User: The target is Protein salivary glands marred, from Endopterygota.

Target sequence: MADNVFKSHDIGLRAQKKILSRMATKNIAKTFIDGTTASLLDNLYRLCKMHTGNKAKAEKLIKNIIKIVIKIGVLHRNNQFSDEELQKAELFKRKFQNTQLSIISFYEVDFTFDLPYLQKSIAESQVALKSIVQPHLTEKSLGRIDEVFDFFGEEALLETAFRPDSPYREVMGKIVADINAAMETGDI

Starting minibinder: QSIAEIAEEIVEFFIKEMDFTEGEKEELKILIKGIKKLEKEIPSPIEYSEILIKAVRELLKNPKYRKSQMYELLNILLFVFEKELEEEIKKAQ

Co-folded model of the target and the binder:
């Protein structure tokens, strides 16, 4: 049991580590991806791999998330956002926190799961994010945002993840724990 | 690892990850060559970093980069150079 858990966790960490090292320098990745974020990315990778059955697709999805986080963080630190865009960033933060809280609630109290509500919440977060970054990012970079949000907003994924006997129950529990940890530190 | 080596490593990584035109790749090669040459000419790491930061900020003002992969990469380089300046200032204290 412990050896199997350790090997499974190591595989996810090795895939994430490979992606981060290919982002050229450790300094960039470490600035925007701390231990809590790294754990969340590992568990999102596992969820994607379980759902798609495809390691390459899961790696691509996580790579897209990492690129989005770095590009947005760099723009923010370089003061590239206008005052209007910074106000939109506060709206995005609130909408994304609502999505996160909904995920936690639906995981913990499964009979409350509401697919249309969660899909709408995810889509609203997506629109809010794009309204900030659309003047700054290429269409290809905007497309990566869409690929990530479309994947996590998919009906088949969400229904499978939140049903009472979900085959994803263990990994969803780790994702929820990672979200709770990030919220307790005030990072979210 | 020198600031010039870090910049080159970043550029090489993102050339593989983004669809730069051949003209953009040539611009990046010229930029990296200039960064390496300047490192040999300016012994003060603080002064060197300040010159790089100023140069990238001037490039970012050019409207030809608006909504381009060059704009995205130049912003990453600016962040890195500002971080390296902060570290060099700490070393001098």
């Amino acid at each position: 049991m412990a050896d199997n858990v350790f090997k499974s966790h190591d595989i996810g960490l090795r895939a994430q580590k490979k992606i981060l090292s290919r982002m050229a320098t450790k300094n960039i990745a470490k600035t925007f991806i701390d231990g809590t974020t790294a754990s969340l990315l590992d568990n999102l990778y596992r969820l994607c791999k379980m759902h798609t059955g495809n390691k390459a697709k899961a790696e691509k999805l996580i790579k897209n998330i990492i690129k989005i986080v770095i590009k947005i963080g760099v723009l923010h630190r370089n003061n590239q956002f206008s005052d209007e865009e910074l106000q939109k960033a506060e709206l995005f933060k609130r909408k994304f926190q609502n999505t996160q809280l909904s995920i936690i609630s639906f995981y913990e109290v499964d009979f409350t799961f509401d697919l249309p509500y969660l899909q709408k919440s995810i889509a609203e977060s997506q629109v809010a994010l794009k309204s900030i970054v659309q003047p700054h990012l290429t269409e290809k970079s905007l497309g990566r945002i869409d690929e990530v949000f479309d994947f996590f907003g998919e009906e088949a994924l969400l229904e499978t993840a939140f049903r009472p006997d979900s085959p994803y129950r263990e990994v969803m529990g780790k994702i929820v724990a990672d979200i709770n940890a990030a919220m307790e530190t005030g990072d979210i | 690892q020198s600031i010039a080596e870090i910049a080159e490593e970043i550029v090489e990584f993102f050339i593989k990850e983004m669809d730069f035109t051949e003209g953009e790749k040539e611009e990046l090669k010229i930029l990296i060559k200039g960064i390496k040459k300047l490192e040999k000419e300016i012994p003060s790491p603080i002064e060197y970093s300040e010159i790089l930061i100023k140069a990238v900020r001037e490039l970012l003002k050019n409207p030809k980069y608006r909504k381009s992969q060059m704009y995205e990469l130049l912003n990453i380089l600016l962040f890195v150079f500002e971080k390296e300046l902060e570290e060099e200032i700490k070393k001098a204290q």

All structures and outcomes here are computed, with predicted complexes scored at their interface.

In the first trial, what do the binder mutations E17→R and F79→S do?

Advisor: The pair comes out behind the start in the prediction. E17, on helix 1, forms salt bridges with target K63 and K67, while F79, on helix 4, nestles among target I28, T31, F32, V74 and R77. The variant cannot be placed reliably, so charge repulsion and lost hydrophobic packing are only plausible causes.

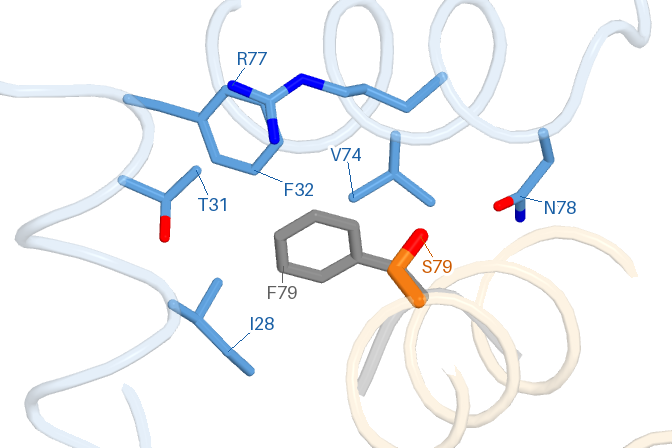
F79→S laid onto the earlier pose, with the old side chain gray, the new orange, and target I28, T31, F32, V74 and R77 blue. The close-ups each come from a single predicted structure, whose polar contacts are dashed; the text goes by what most predictions agree on, which may be fewer bonds.

User: What about Y71→R, on helix 4?

Advisor: Predicted affinity is about unchanged, so the start stays. Arginine keeps tyrosine's hydrogen bond to target Q80 but loses its packing against L75, Q80 and H136. New helix 1 contacts with target R22 and T25 may compensate.

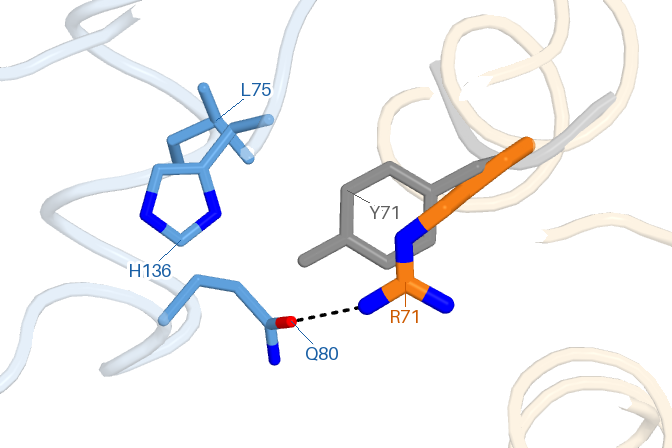
Y71→R beside target L75, Q80 and H136.

User: And F79→Y?

Advisor: It is less likely to bind than the start, by the model. Its pose is uncertain, but the added hydroxyl may suit the greasy patch around target I28, F32 and V74 poorly.

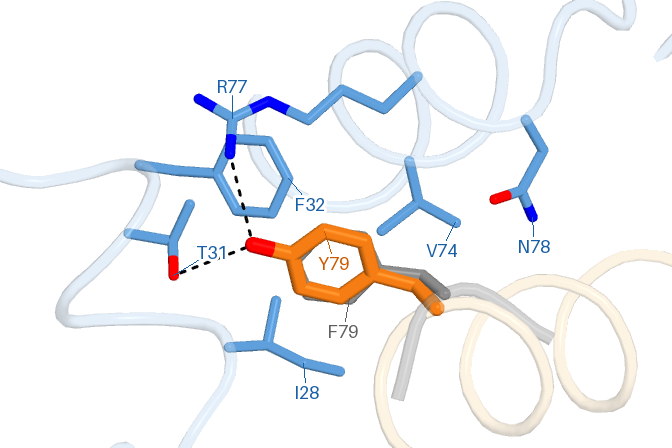
F79→Y among target I28, T31, F32, V74 and R77.

User: How do E9→K and F13→E fare, on helix 1?

Advisor: Predicted affinity rises sharply, making this the best design so far. F13 rests against target R22, M23 and A24; glutamate keeps the latter two and hydrogen-bonds to the A24 backbone. Binder position 9 only grazes A24 either way. The new bond may help, though neither mutation is tested alone.

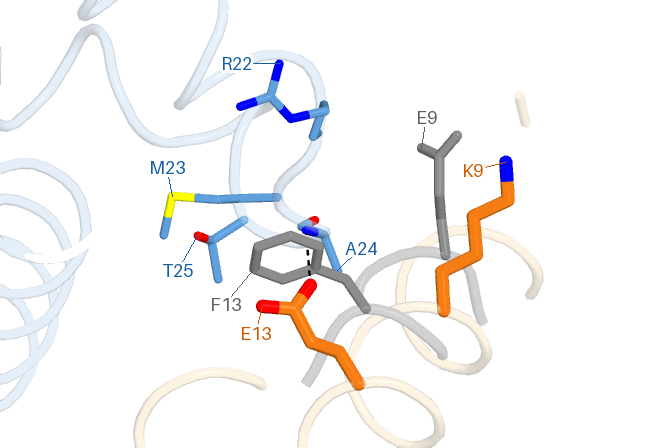
E9→K and F13→E near target R22, M23, A24 and T25.

User: What does adding M18→E, in the following loop, do?

Advisor: It is predicted to boost binding and is carried forward. Methionine leans on target T138, whereas glutamate forms salt bridges with target K71 and R144. An acid appears to suit this basic patch.

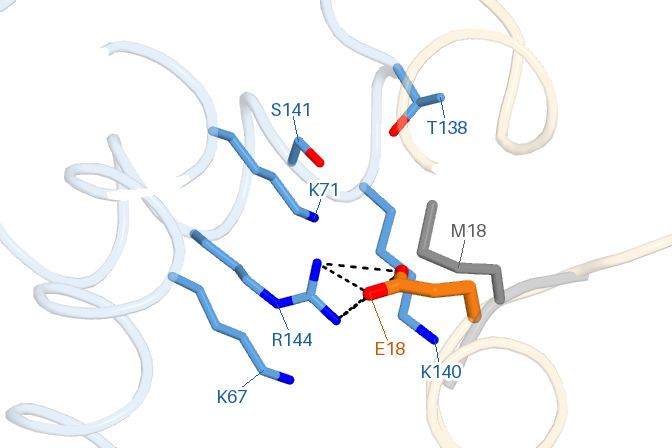
M18→E with target K71, T138 and R144.

User: And E13→P with E72→L?

Advisor: They come out far behind in the prediction, without a dependable pose. E72, on helix 4, pairs with target K71, packs against L137 and hydrogen-bonds to T138 and S141. Leucine cannot make those polar links, and proline may distort helix 1; either could be responsible.

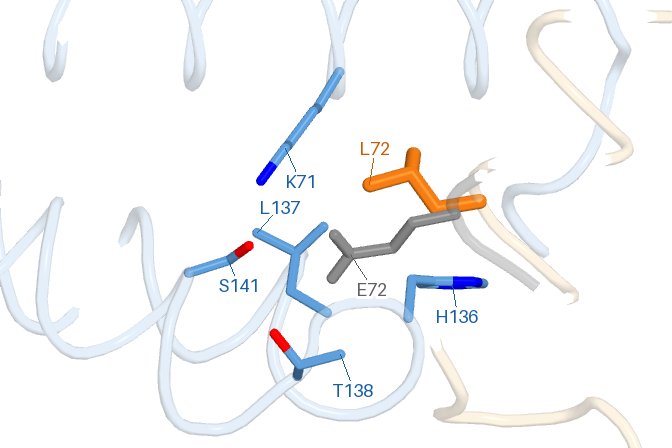
E72→L beside target K71, L137, T138 and S141.

User: What happens with K83→F, on helix 4?

Advisor: Predicted affinity falls. A hydrogen bond to target T31 gives way to packing on target N27, and binder E13 loses its hold on target A24. The ring's contact apparently does not repay those losses.

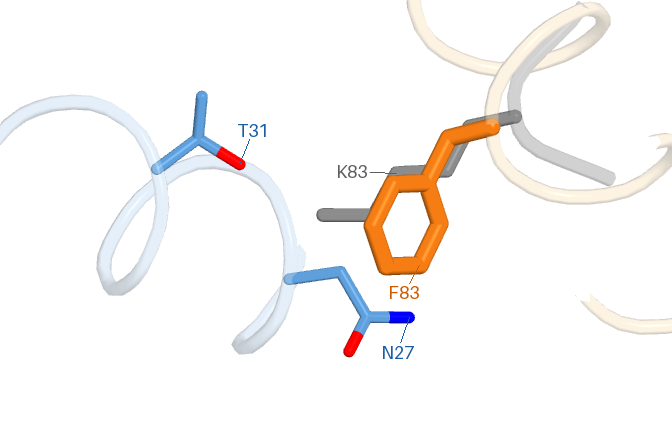
K83→F near target N27 and T31.

User: How about E72→S and L78→Y, on the same helix?

Advisor: The variant is far inferior by the score. Serine merely brushes target H136 and L137, abandoning glutamate's polar network, while tyrosine lies against target N78 as leucine does. That suggests E72→S is the costlier mutation, without isolating it.

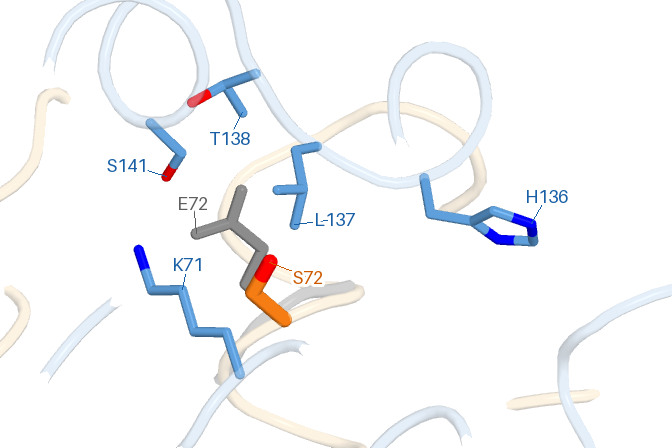
E72→S with target K71, H136, L137, T138 and S141.

User: What of S68→T and Q69→S, where a loop enters helix 4?

Advisor: They come out ahead in the prediction and join the best design so far. Q69 packs against and hydrogen-bonds to target T138; serine hardly reaches it, like either residue at 68. The backbone of binder E17 gains a hydrogen bond to target R144. A smaller residue at 69 might let the binder settle better, but the local contacts do not explain the gain.

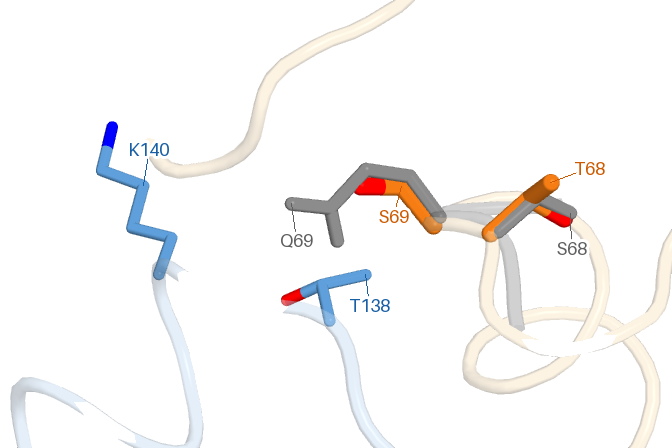
S68→T and Q69→S near target T138 and K140.

User: And I6→E, on helix 1, with E18→Y?

Advisor: Together they are predicted to diminish binding. Binder position 6 stays at the fringe, near target N27. Tyrosine hydrogen-bonds to target K71, S141 and R144 and touches K140, but forfeits glutamate's salt bridges. Charge may matter more here than hydrogen bonding.

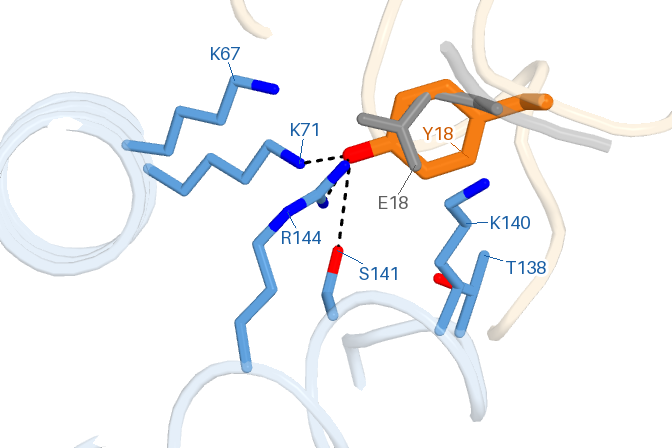
E18→Y among target K71, K140, S141 and R144.

User: What do E72→R and K83→R do?

Advisor: Predicted affinity falls steeply. R72 puts a positive charge beside target K71, losing the salt bridge and the hydrogen bonds to T138 and S141. Binder position 83 moves its hydrogen bond from target T31 to the N27 backbone. The charge reversal seems the likelier cause.

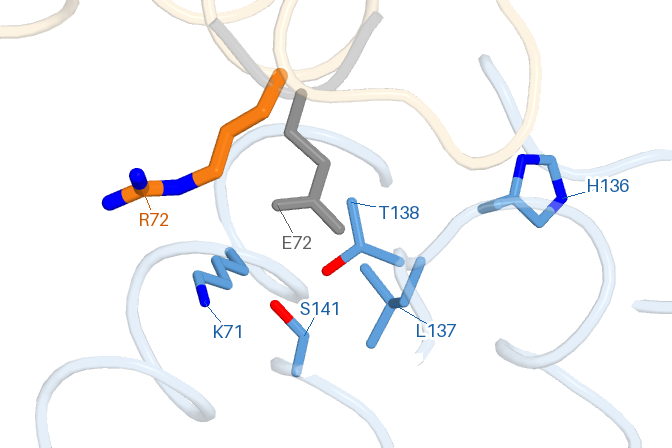
E72→R beside target K71, T138 and S141.

User: How does Y71→K compare?

Advisor: It is inferior by the score to the best design so far. Tyrosine packs against target L75, Q80 and H136, hydrogen-bonding to the latter two; lysine only skims Q80. Unlike the earlier arginine, it keeps no hydrogen bond, which may explain their different outcomes.

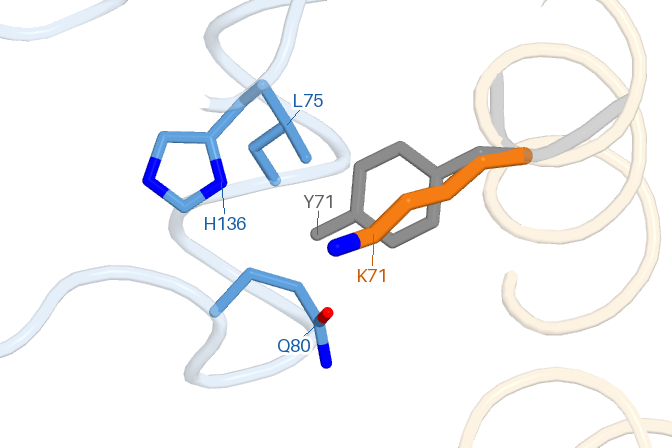
Y71→K with target L75, Q80 and H136.

User: What about E13→N together with K83→F?

Advisor: The prediction is about level, and neither is kept. Asparagine has no stable target contact, and F83 again trades target T31 for N27. New contacts from binder K67 to target H136 and L137 may offset this. The bond from binder E13 to target A24 therefore looks dispensable.

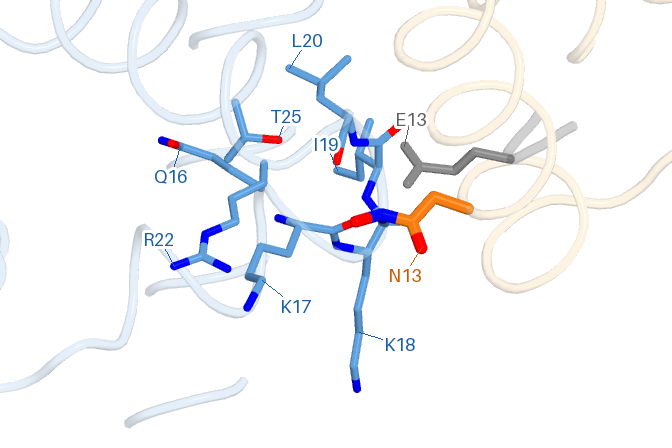
E13→N near target L20, R22 and T25.

User: And I6→L with D19→Q, in the loop after helix 1?

Advisor: Predicted affinity holds about steady, leaving the best design so far in place. L6 remains peripheral, grazing target A24. Glutamine replaces a salt bridge to target K140 with packing, while binder E18 gains a bridge to target K67, perhaps balancing the loss.

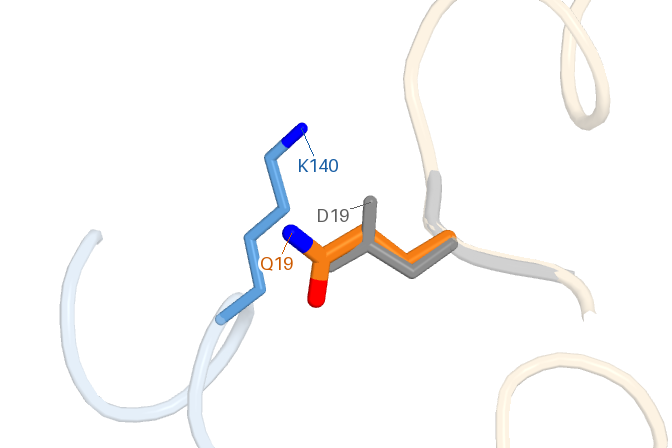
D19→Q beside target K140.

User: What does S69→L do?

Advisor: The design is far less likely to bind, by the model. Leucine packs against target T138, but binder E18 loses its bridge to target K71 while gaining one to K140. Binder F14 and E17 also lose contact with target K71 and R144, respectively. Bulk here seems to displace neighbouring interactions.

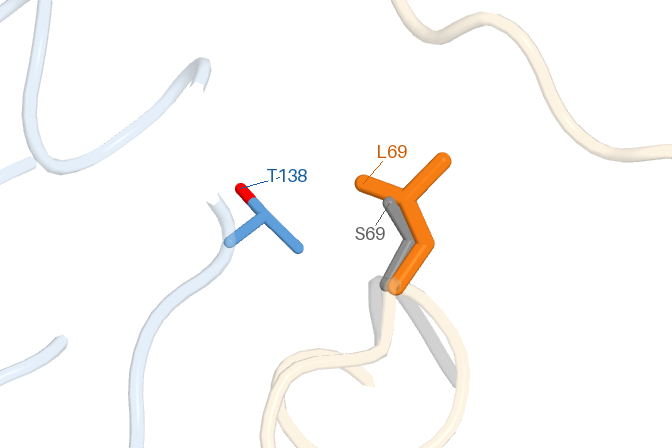
S69→L beside target T138.

User: And E18→Q with S69→T?

Advisor: This pair is predicted to diminish binding greatly. Neutral glutamine loses the salt bridges to target K71 and R144, while threonine, like serine, scarcely meets target T138. The lost charge is the clearer explanation, though threonine's branching may contribute.

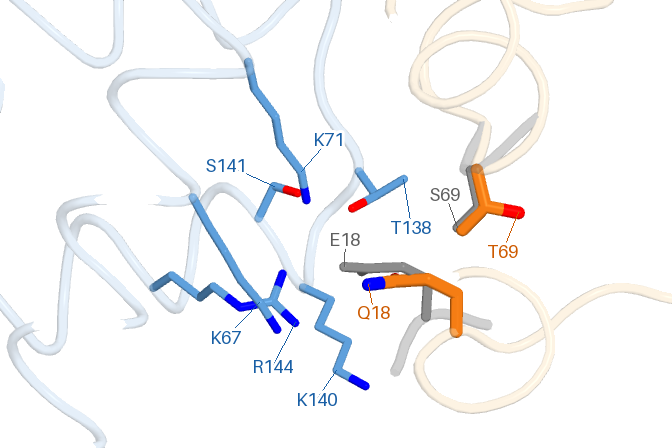
E18→Q and S69→T with target K71, T138, K140 and R144.

User: How do E13→R and L78→V fare?

Advisor: They come out behind in the prediction. Arginine still touches target A24 but loses the backbone hydrogen bond and the M23 contact; valine keeps leucine's contact with target N78. Binder E17 also loses its bridge to target K63. The two mutations' effects cannot be separated.

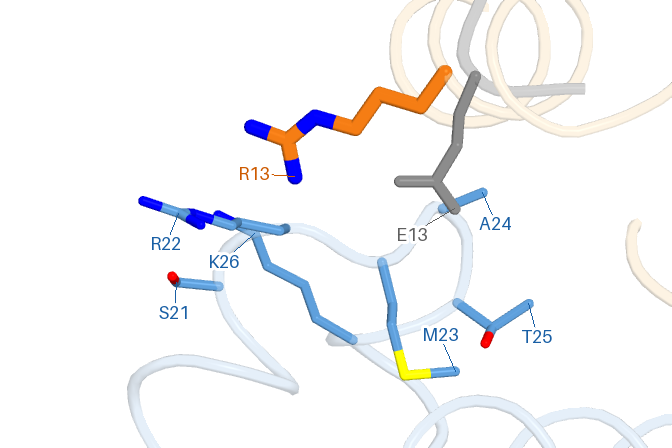
E13→R near target R22, M23, A24 and T25.

User: Which design is best overall?

Advisor: The one carrying E9→K, F13→E, M18→E, S68→T and Q69→S. It is far more likely to bind than the start, by the model, and its interface is confidently predicted.

Final sequence: QSIAEIAEKIVEEFIKEEDFTEGEKEELKILIKGIKKLEKEIPSPIEYSEILIKAVRELLKNPKYRKTSMYELLNILLFVFEKELEEEIKKAQ

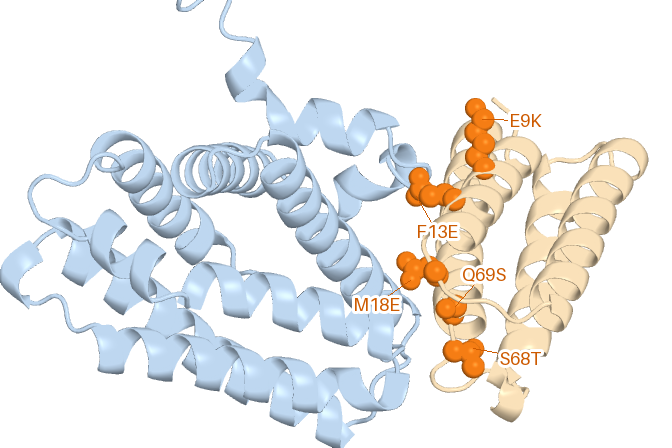
The final complex, with the target pale blue, the binder pale orange and the mutated side chains as orange spheres.

User: What does this target want from a binder?

Advisor: The predictions favor acids facing its basic patch: binder E72 against target K71, T138 and S141, binder E18 between target K71 and R144, and probably binder E17 by target K63 and K67. On helix 4, they favor phenylalanine at 79 against target I28, F32 and V74, and a hydrogen-bonding residue such as tyrosine at 71 toward target Q80. Small serine at binder position 69 is favored alongside T68, as is the pair K9 and E13, although individual contributions remain unresolved.

In the binder, the predictions argue against removing the acid at 18 or 72, placing leucine at 69 or lysine at 71, and adding a hydroxyl at 79.